Student: The target is a DUF3775 domain-containing protein from Pseudoalteromonas. Our binder is an antibody Fv, numbered sequentially along each chain.

Target: MNKQQALAEFVTFGPHKAQALNILLSDNSAVSLAISKAMLSVVLAKYLSGEIDEDELENWAGFVELRDEVDCTLIEDYLYALNNPELMGGINLDSIGNMLKLIKG

Starting design: VH: EVQLVESGGGLVKPGGSLKLSCAASGFTFSDYSMSWVRQTPEKRLELVAHIRSIRGRTYYPDTVKGRFTISRDNAKNTLYLQMSSLKSEDTAMYYCTRVKPTVYAMDYWGQGTTLTVSS VL: DIVMTQSHKFMSTSVGDRVSITCKASQDLDLFLAWYQQRPGQSPKLLIYSAKYRYTGVPDRFTGSGSGTDFTFTISSVQAEDLAVYYCQQSRKFPLTFGGGTKLEIK

What site does it cover?

Tutor: A surface of helices and adjoining loops, with both hydrophobic and charged side chains. All the structures and binding effects we discuss are computed, and none has been tested experimentally.

Student: The first step is light-chain R92→M. The arginine rests against target N59. What happens?

Tutor: Predicted affinity is about the same, so the starting sequence remains our working design, the best so far. Methionine gives up that contact, while its backbone hydrogen-bonds to target R67. The changes may balance out.

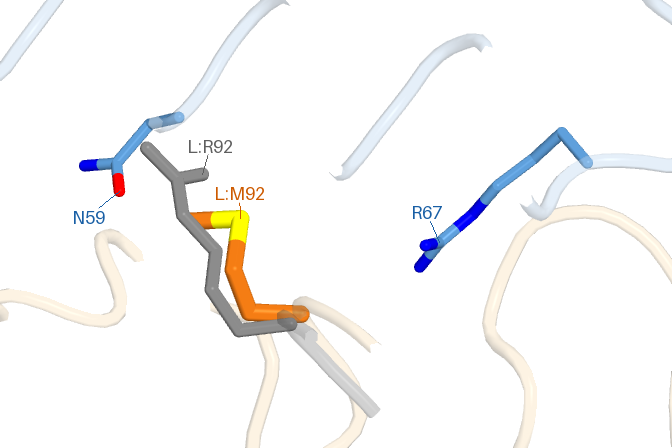
Light-chain R92→M near target N59 and R67, with the old side chain gray, the new one orange and target residues blue. Dashes in these pictures mark polar contacts in a single prediction; the discussion ignores those that don't recur across predictions.

Student: What about heavy-chain R52→K? The arginine forms a salt bridge with target D68, touches L66 and hydrogen-bonds to the target backbone at E65, R67 and V70.

Tutor: This is expected to help, and it joins the working design. Lysine keeps the bond to target E65 and lies against L66 and D68, while heavy-chain S53 gains a hydrogen bond to D68. A slimmer cation may let the loop settle better.

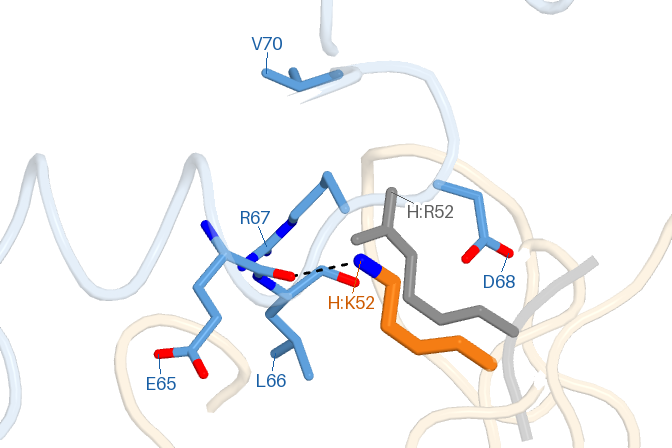
Heavy-chain R52→K with target E65, L66, R67, D68 and V70.

Student: Light-chain L31 sits against target L25. How does L31→V fare?

Tutor: Predicted affinity is much lower, so leucine stays. Valine only grazes target L21 and L25, probably because it is too short to reach them properly.

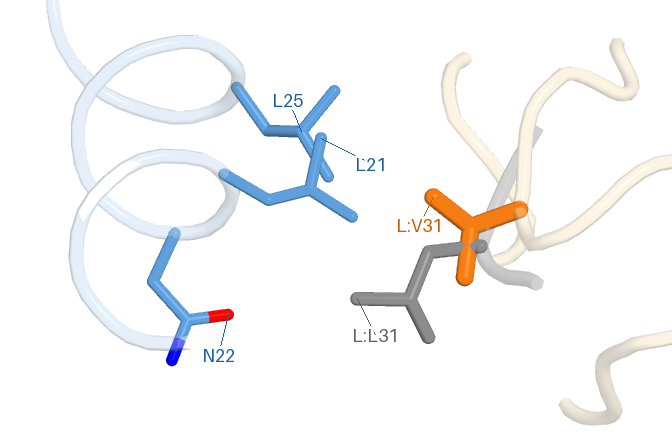
Light-chain L31→V with target L21, N22 and L25.

Student: And light-chain S50→N? Serine touches target L25 and hydrogen-bonds to its backbone.

Tutor: That is expected to hurt badly, and it is dropped. Asparagine still touches the leucine but loses the hydrogen bond, and heavy-chain salt bridges rearrange. The larger side chain may nudge the whole binder.

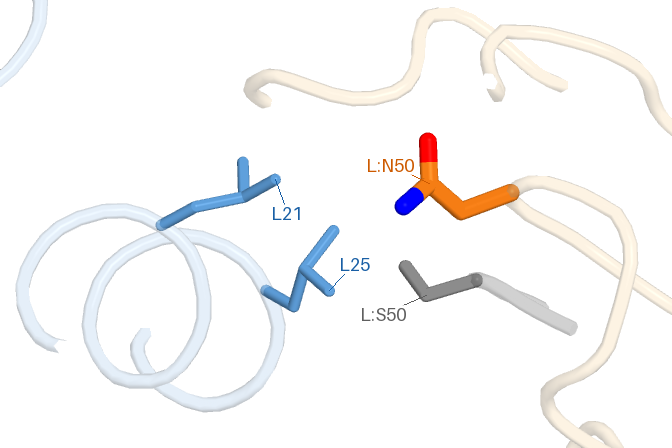
Light-chain S50→N beside target L21 and L25.

Student: Light-chain F32 contacts target L21, L25 and F63. What does F32→Y do?

Tutor: It lowers predicted affinity sharply, so phenylalanine remains. The complex cannot be modeled reliably, leaving the new contacts unknown. One possibility is that the added hydroxyl is costly to bury among hydrophobic residues.

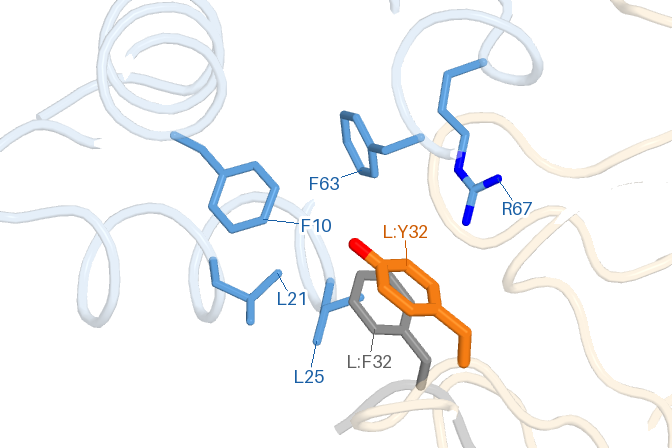
Light-chain F32→Y with target F10, L21, L25, F63 and R67.

Student: Next is heavy-chain Y104→R. Tyrosine lies against target L66 and R67 and hydrogen-bonds to the L66 backbone.

Tutor: Predicted affinity is far lower, and we keep tyrosine. No trustworthy binding arrangement emerges, but replacing an aromatic ring with a positive charge beside target R67 is plausibly unfavorable.

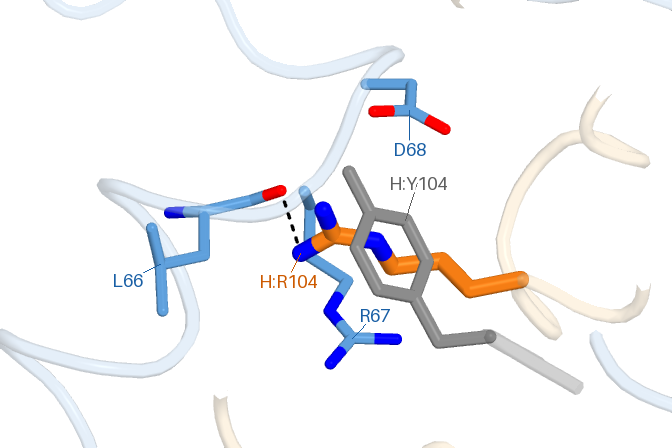
Heavy-chain Y104→R with target L66, R67 and D68.

Student: Heavy-chain Y32 only brushes target D68. What comes of Y32→W?

Tutor: Essentially no change in predicted affinity, so it isn't adopted. Tryptophan finds no consistent contact with the target, suggesting that this position is peripheral.

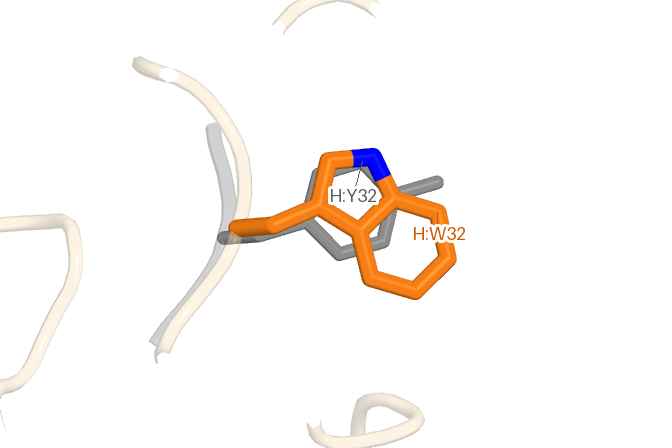
Heavy-chain Y32→W, with no target residue near enough to draw.

Student: How about heavy-chain T102→F? Threonine touches target L24 and hydrogen-bonds to E69, while its backbone bonds to target R67 and E69.

Tutor: Predicted affinity is higher, and the substitution is carried forward. Phenylalanine keeps the backbone bonds and nestles against target L24, L25, F63 and E69. Covering more hydrophobic surface probably outweighs losing the hydroxyl's hydrogen bond.

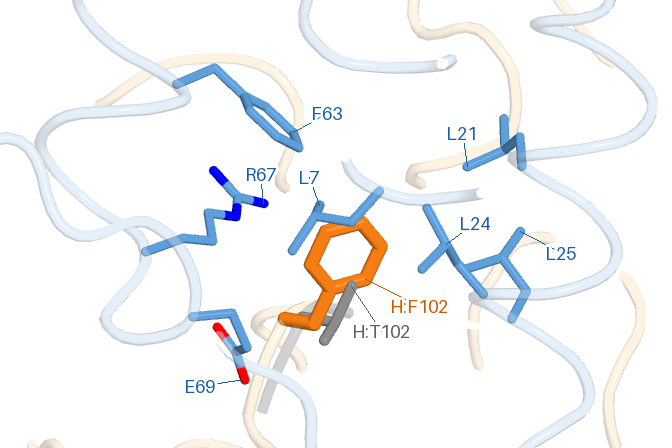
Heavy-chain T102→F with target L7, L21, L24, L25, F63, R67 and E69.

Student: Its neighbor, heavy-chain P101, makes only glancing contact with target E69. What about P101→L?

Tutor: It is expected to hurt considerably, so proline stays. Leucine reaches target A30, but heavy-chain K52 loses the salt bridge to target D68 that it gained in the previous step. Proline's rigidity may hold the loop in a useful shape.

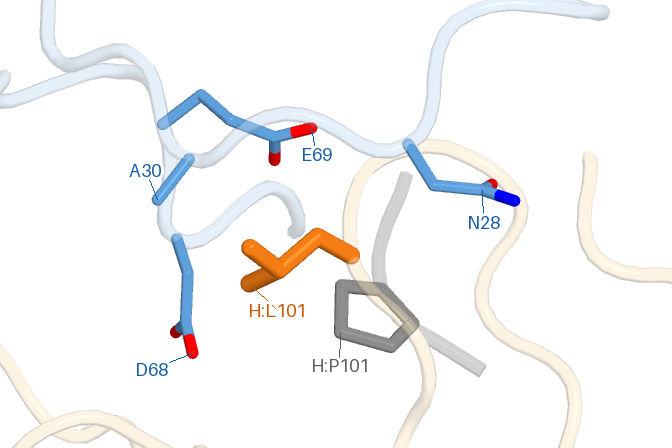
Heavy-chain P101→L with target N28, A30, D68 and E69.

Student: Light-chain K93 scarcely reaches target N59. How does K93→L turn out?

Tutor: Predicted affinity rises, and the working design takes the leucine. It fits against target N59, G62 and F63, while heavy-chain Y59 gains hydrogen bonds to target E65. A nonpolar side chain seems to suit this helix face, where glycine leaves room to approach.

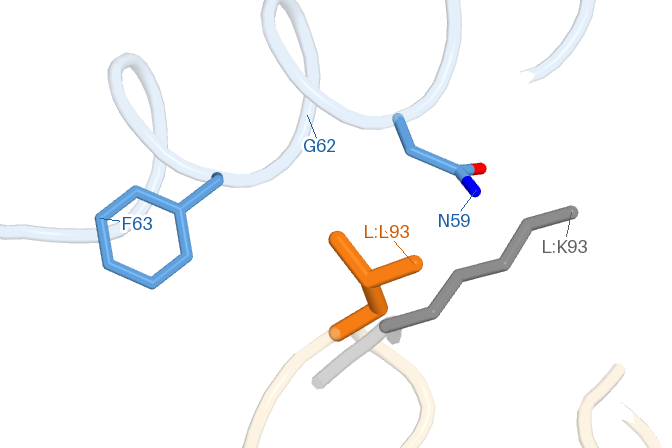
Light-chain K93→L beside target N59, G62 and F63.

Student: Heavy-chain P101→L now comes up in this updated design, where proline still just skims target E69. What is the result?

Tutor: Predicted affinity is again much lower, and proline is retained. Leucine hardly engages target D68 or E69, and the salt bridge from heavy-chain K52 disappears again. That fits a structural role for proline.

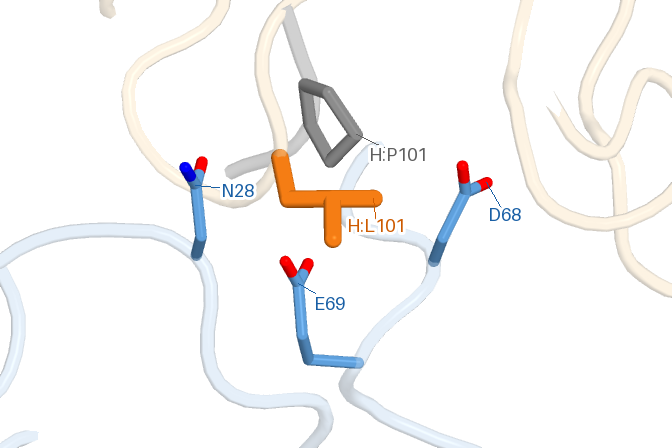
Heavy-chain P101→L with target N28, D68 and E69.

Student: Light-chain F94 leans on target L66. What follows from F94→N?

Tutor: A large drop in predicted affinity, so it is set aside. Asparagine makes little contact with target L66, and heavy-chain K52 stops packing against that leucine too. A small polar group probably cannot cover it as the ring does.

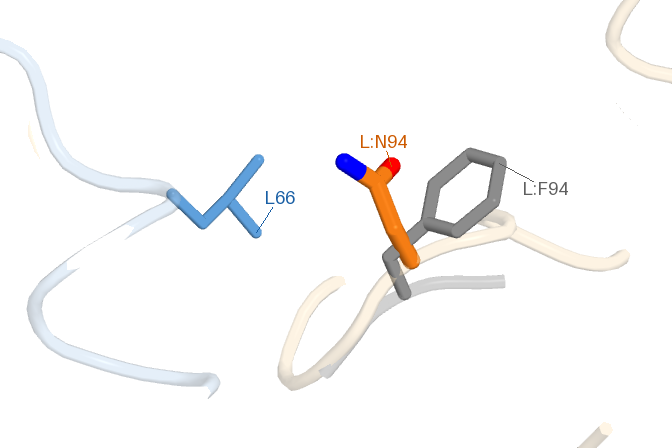
Light-chain F94→N beside target L66.

Student: The next step combines heavy-chain I54→V with light-chain R92→F/F94→N. The isoleucine touches target D68, and the phenylalanine touches target L66. The arginine now rests on target F63, with its backbone bonded to target R67.

Tutor: Together they are expected to hurt, and none is kept. Valine preserves the contact with target D68, and light-chain F92 adds target N59 to the arginine's contacts, but asparagine again barely reaches target L66. The loss is smaller than with light-chain F94→N alone, so the other substitutions may compensate, though we cannot separate their effects.

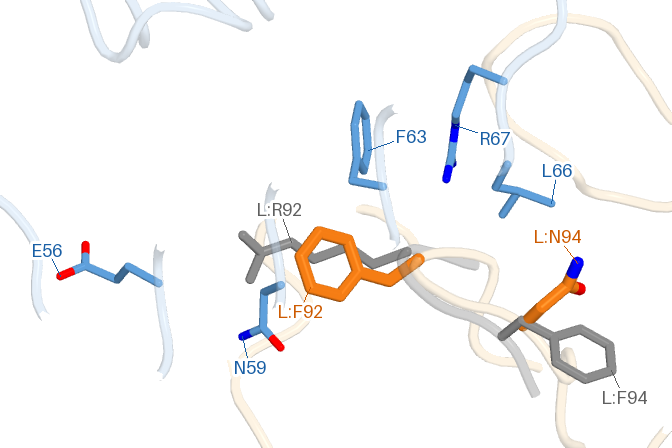
Light-chain R92→F/F94→N with target E56, N59, F63, L66 and R67.

Student: What about heavy-chain S53→V with light-chain D30→L/R92→F? Serine hydrogen-bonds to target D68, aspartate touches target L21, and arginine contacts target F63 and R67 as before.

Tutor: Predicted affinity is higher, and all three enter the working design. Heavy-chain V53 and I54 bond to target D68 through their backbones. Light-chain L30 covers target F10 and L21, and light-chain F92 adds contact with target N59. Broader nonpolar packing and better hydrogen bonding could both contribute, but no single substitution can take the credit.

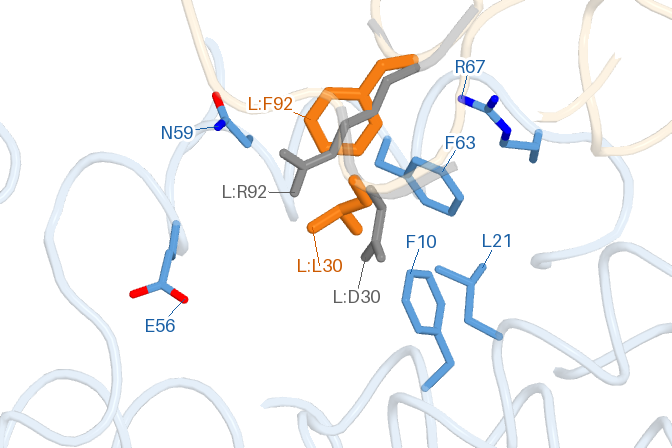
Light-chain D30→L/R92→F with target F10, L21, E56, N59, F63 and R67.

Student: Back at light-chain F94, which still sits on target L66, what does F94→M do?

Tutor: Predicted affinity holds roughly steady, so phenylalanine stays. Methionine maintains that contact. Taken with the asparagine result, this suggests that the position needs hydrophobic bulk, which need not be aromatic.

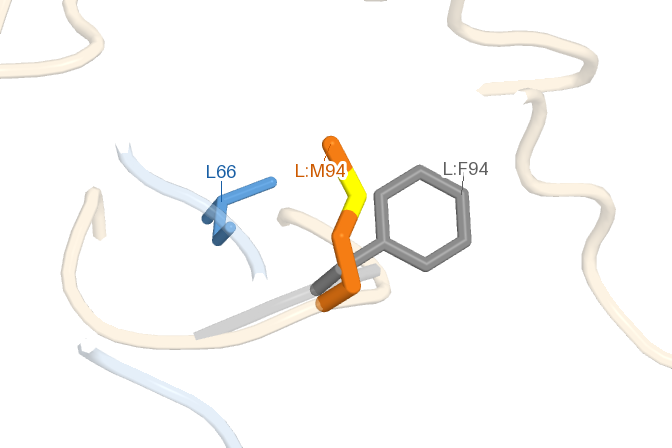
Light-chain F94→M beside target L66.

Student: And heavy-chain Y104→F? Tyrosine still contacts target L66 and R67 and bonds to the L66 backbone.

Tutor: It is expected neither to help nor to hurt appreciably, and tyrosine remains. Phenylalanine loses the hydrogen bond but preserves the packing. Given the arginine result, the ring seems to matter more than the hydroxyl.

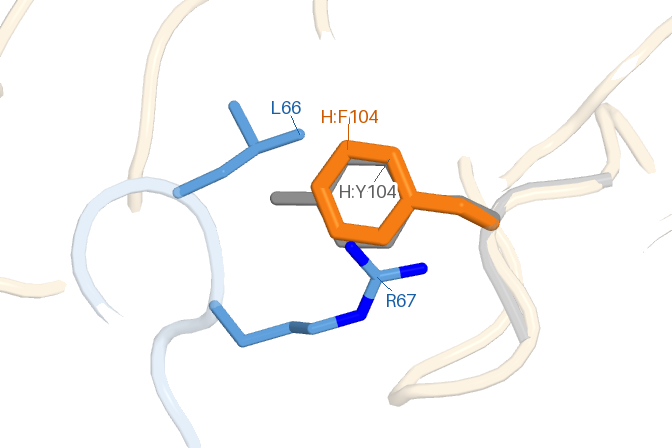
Heavy-chain Y104→F with target L66 and R67.

Student: Light-chain S91 hydrogen-bonds through its backbone to target R67. How does S91→G compare?

Tutor: There is little difference in predicted affinity, so we keep serine. Glycine makes the same backbone bond, which probably explains why the side chain is dispensable.

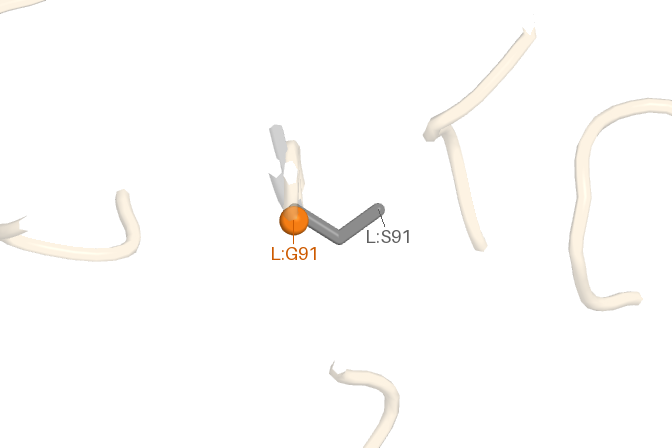
A close-up of light-chain S91→G, with no target residue drawn.

Student: Light-chain F92 lies against target N59 and F63, with a backbone bond to target R67. What about F92→Y?

Tutor: Predicted affinity is about level, leaving the working design unchanged. Tyrosine makes the same contacts, so its hydroxyl appears to be tolerated without adding anything.

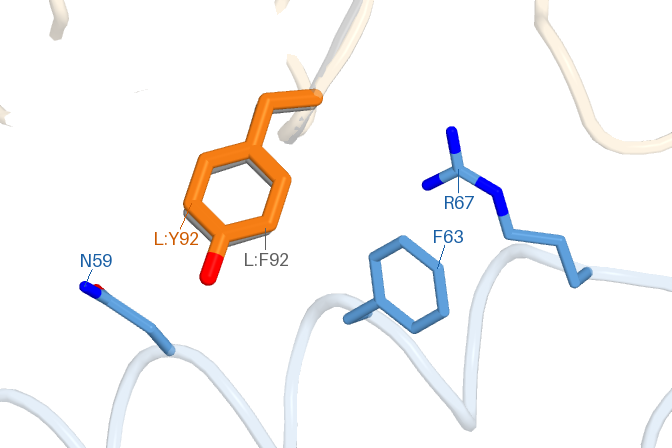
Light-chain F92→Y with target N59, F63 and R67.

Student: Which design comes out best overall?

Tutor: The one carrying heavy-chain R52→K/S53→V/T102→F and light-chain D30→L/R92→F/K93→L. Its predicted affinity is much higher than the starting design's, and its interface is modeled with confidence.

Final design: VH: EVQLVESGGGLVKPGGSLKLSCAASGFTFSDYSMSWVRQTPEKRLELVAHIKVIRGRTYYPDTVKGRFTISRDNAKNTLYLQMSSLKSEDTAMYYCTRVKPFVYAMDYWGQGTTLTVSS VL: DIVMTQSHKFMSTSVGDRVSITCKASQDLLLFLAWYQQRPGQSPKLLIYSAKYRYTGVPDRFTGSGSGTDFTFTISSVQAEDLAVYYCQQSFLFPLTFGGGTKLEIK

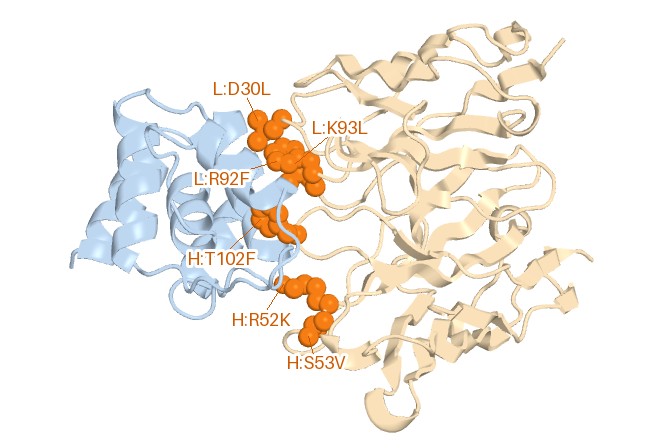
The whole final complex, with the target pale blue, the binder pale orange and side chains that differ from the start as orange spheres.

Student: So what does this target want from a binder?

Tutor: The predictions favor generous hydrophobic coverage of target F10, L21, L24, L25 and F63. Heavy-chain F102 and light-chain L31, F32 and L93 have the clearest individual support, while light-chain L30 and F92 are supported only as part of a combination. Around target L66, the predictions favor an aromatic ring at heavy-chain 104 and a large nonpolar side chain, phenylalanine or methionine, at light-chain 94.

The acidic part of the site is met by polar groups. Lysine is favored over arginine at heavy-chain 52, and it surrounds target D68 together with heavy-chain S33 and the backbone of heavy-chain V53 and I54. Heavy-chain R57 and Y59 engage target E65. The basic target R67 takes hydrogen bonds from the backbones of both chains.

The substitutions to avoid, because they are expected to hurt, are a shorter side chain at light-chain 31, an added hydroxyl at light-chain 32, asparagine at light-chain 50 or 94, and arginine at heavy-chain 104. The predictions also favor proline over leucine at heavy-chain 101, a reminder that a residue can matter while hardly touching the target.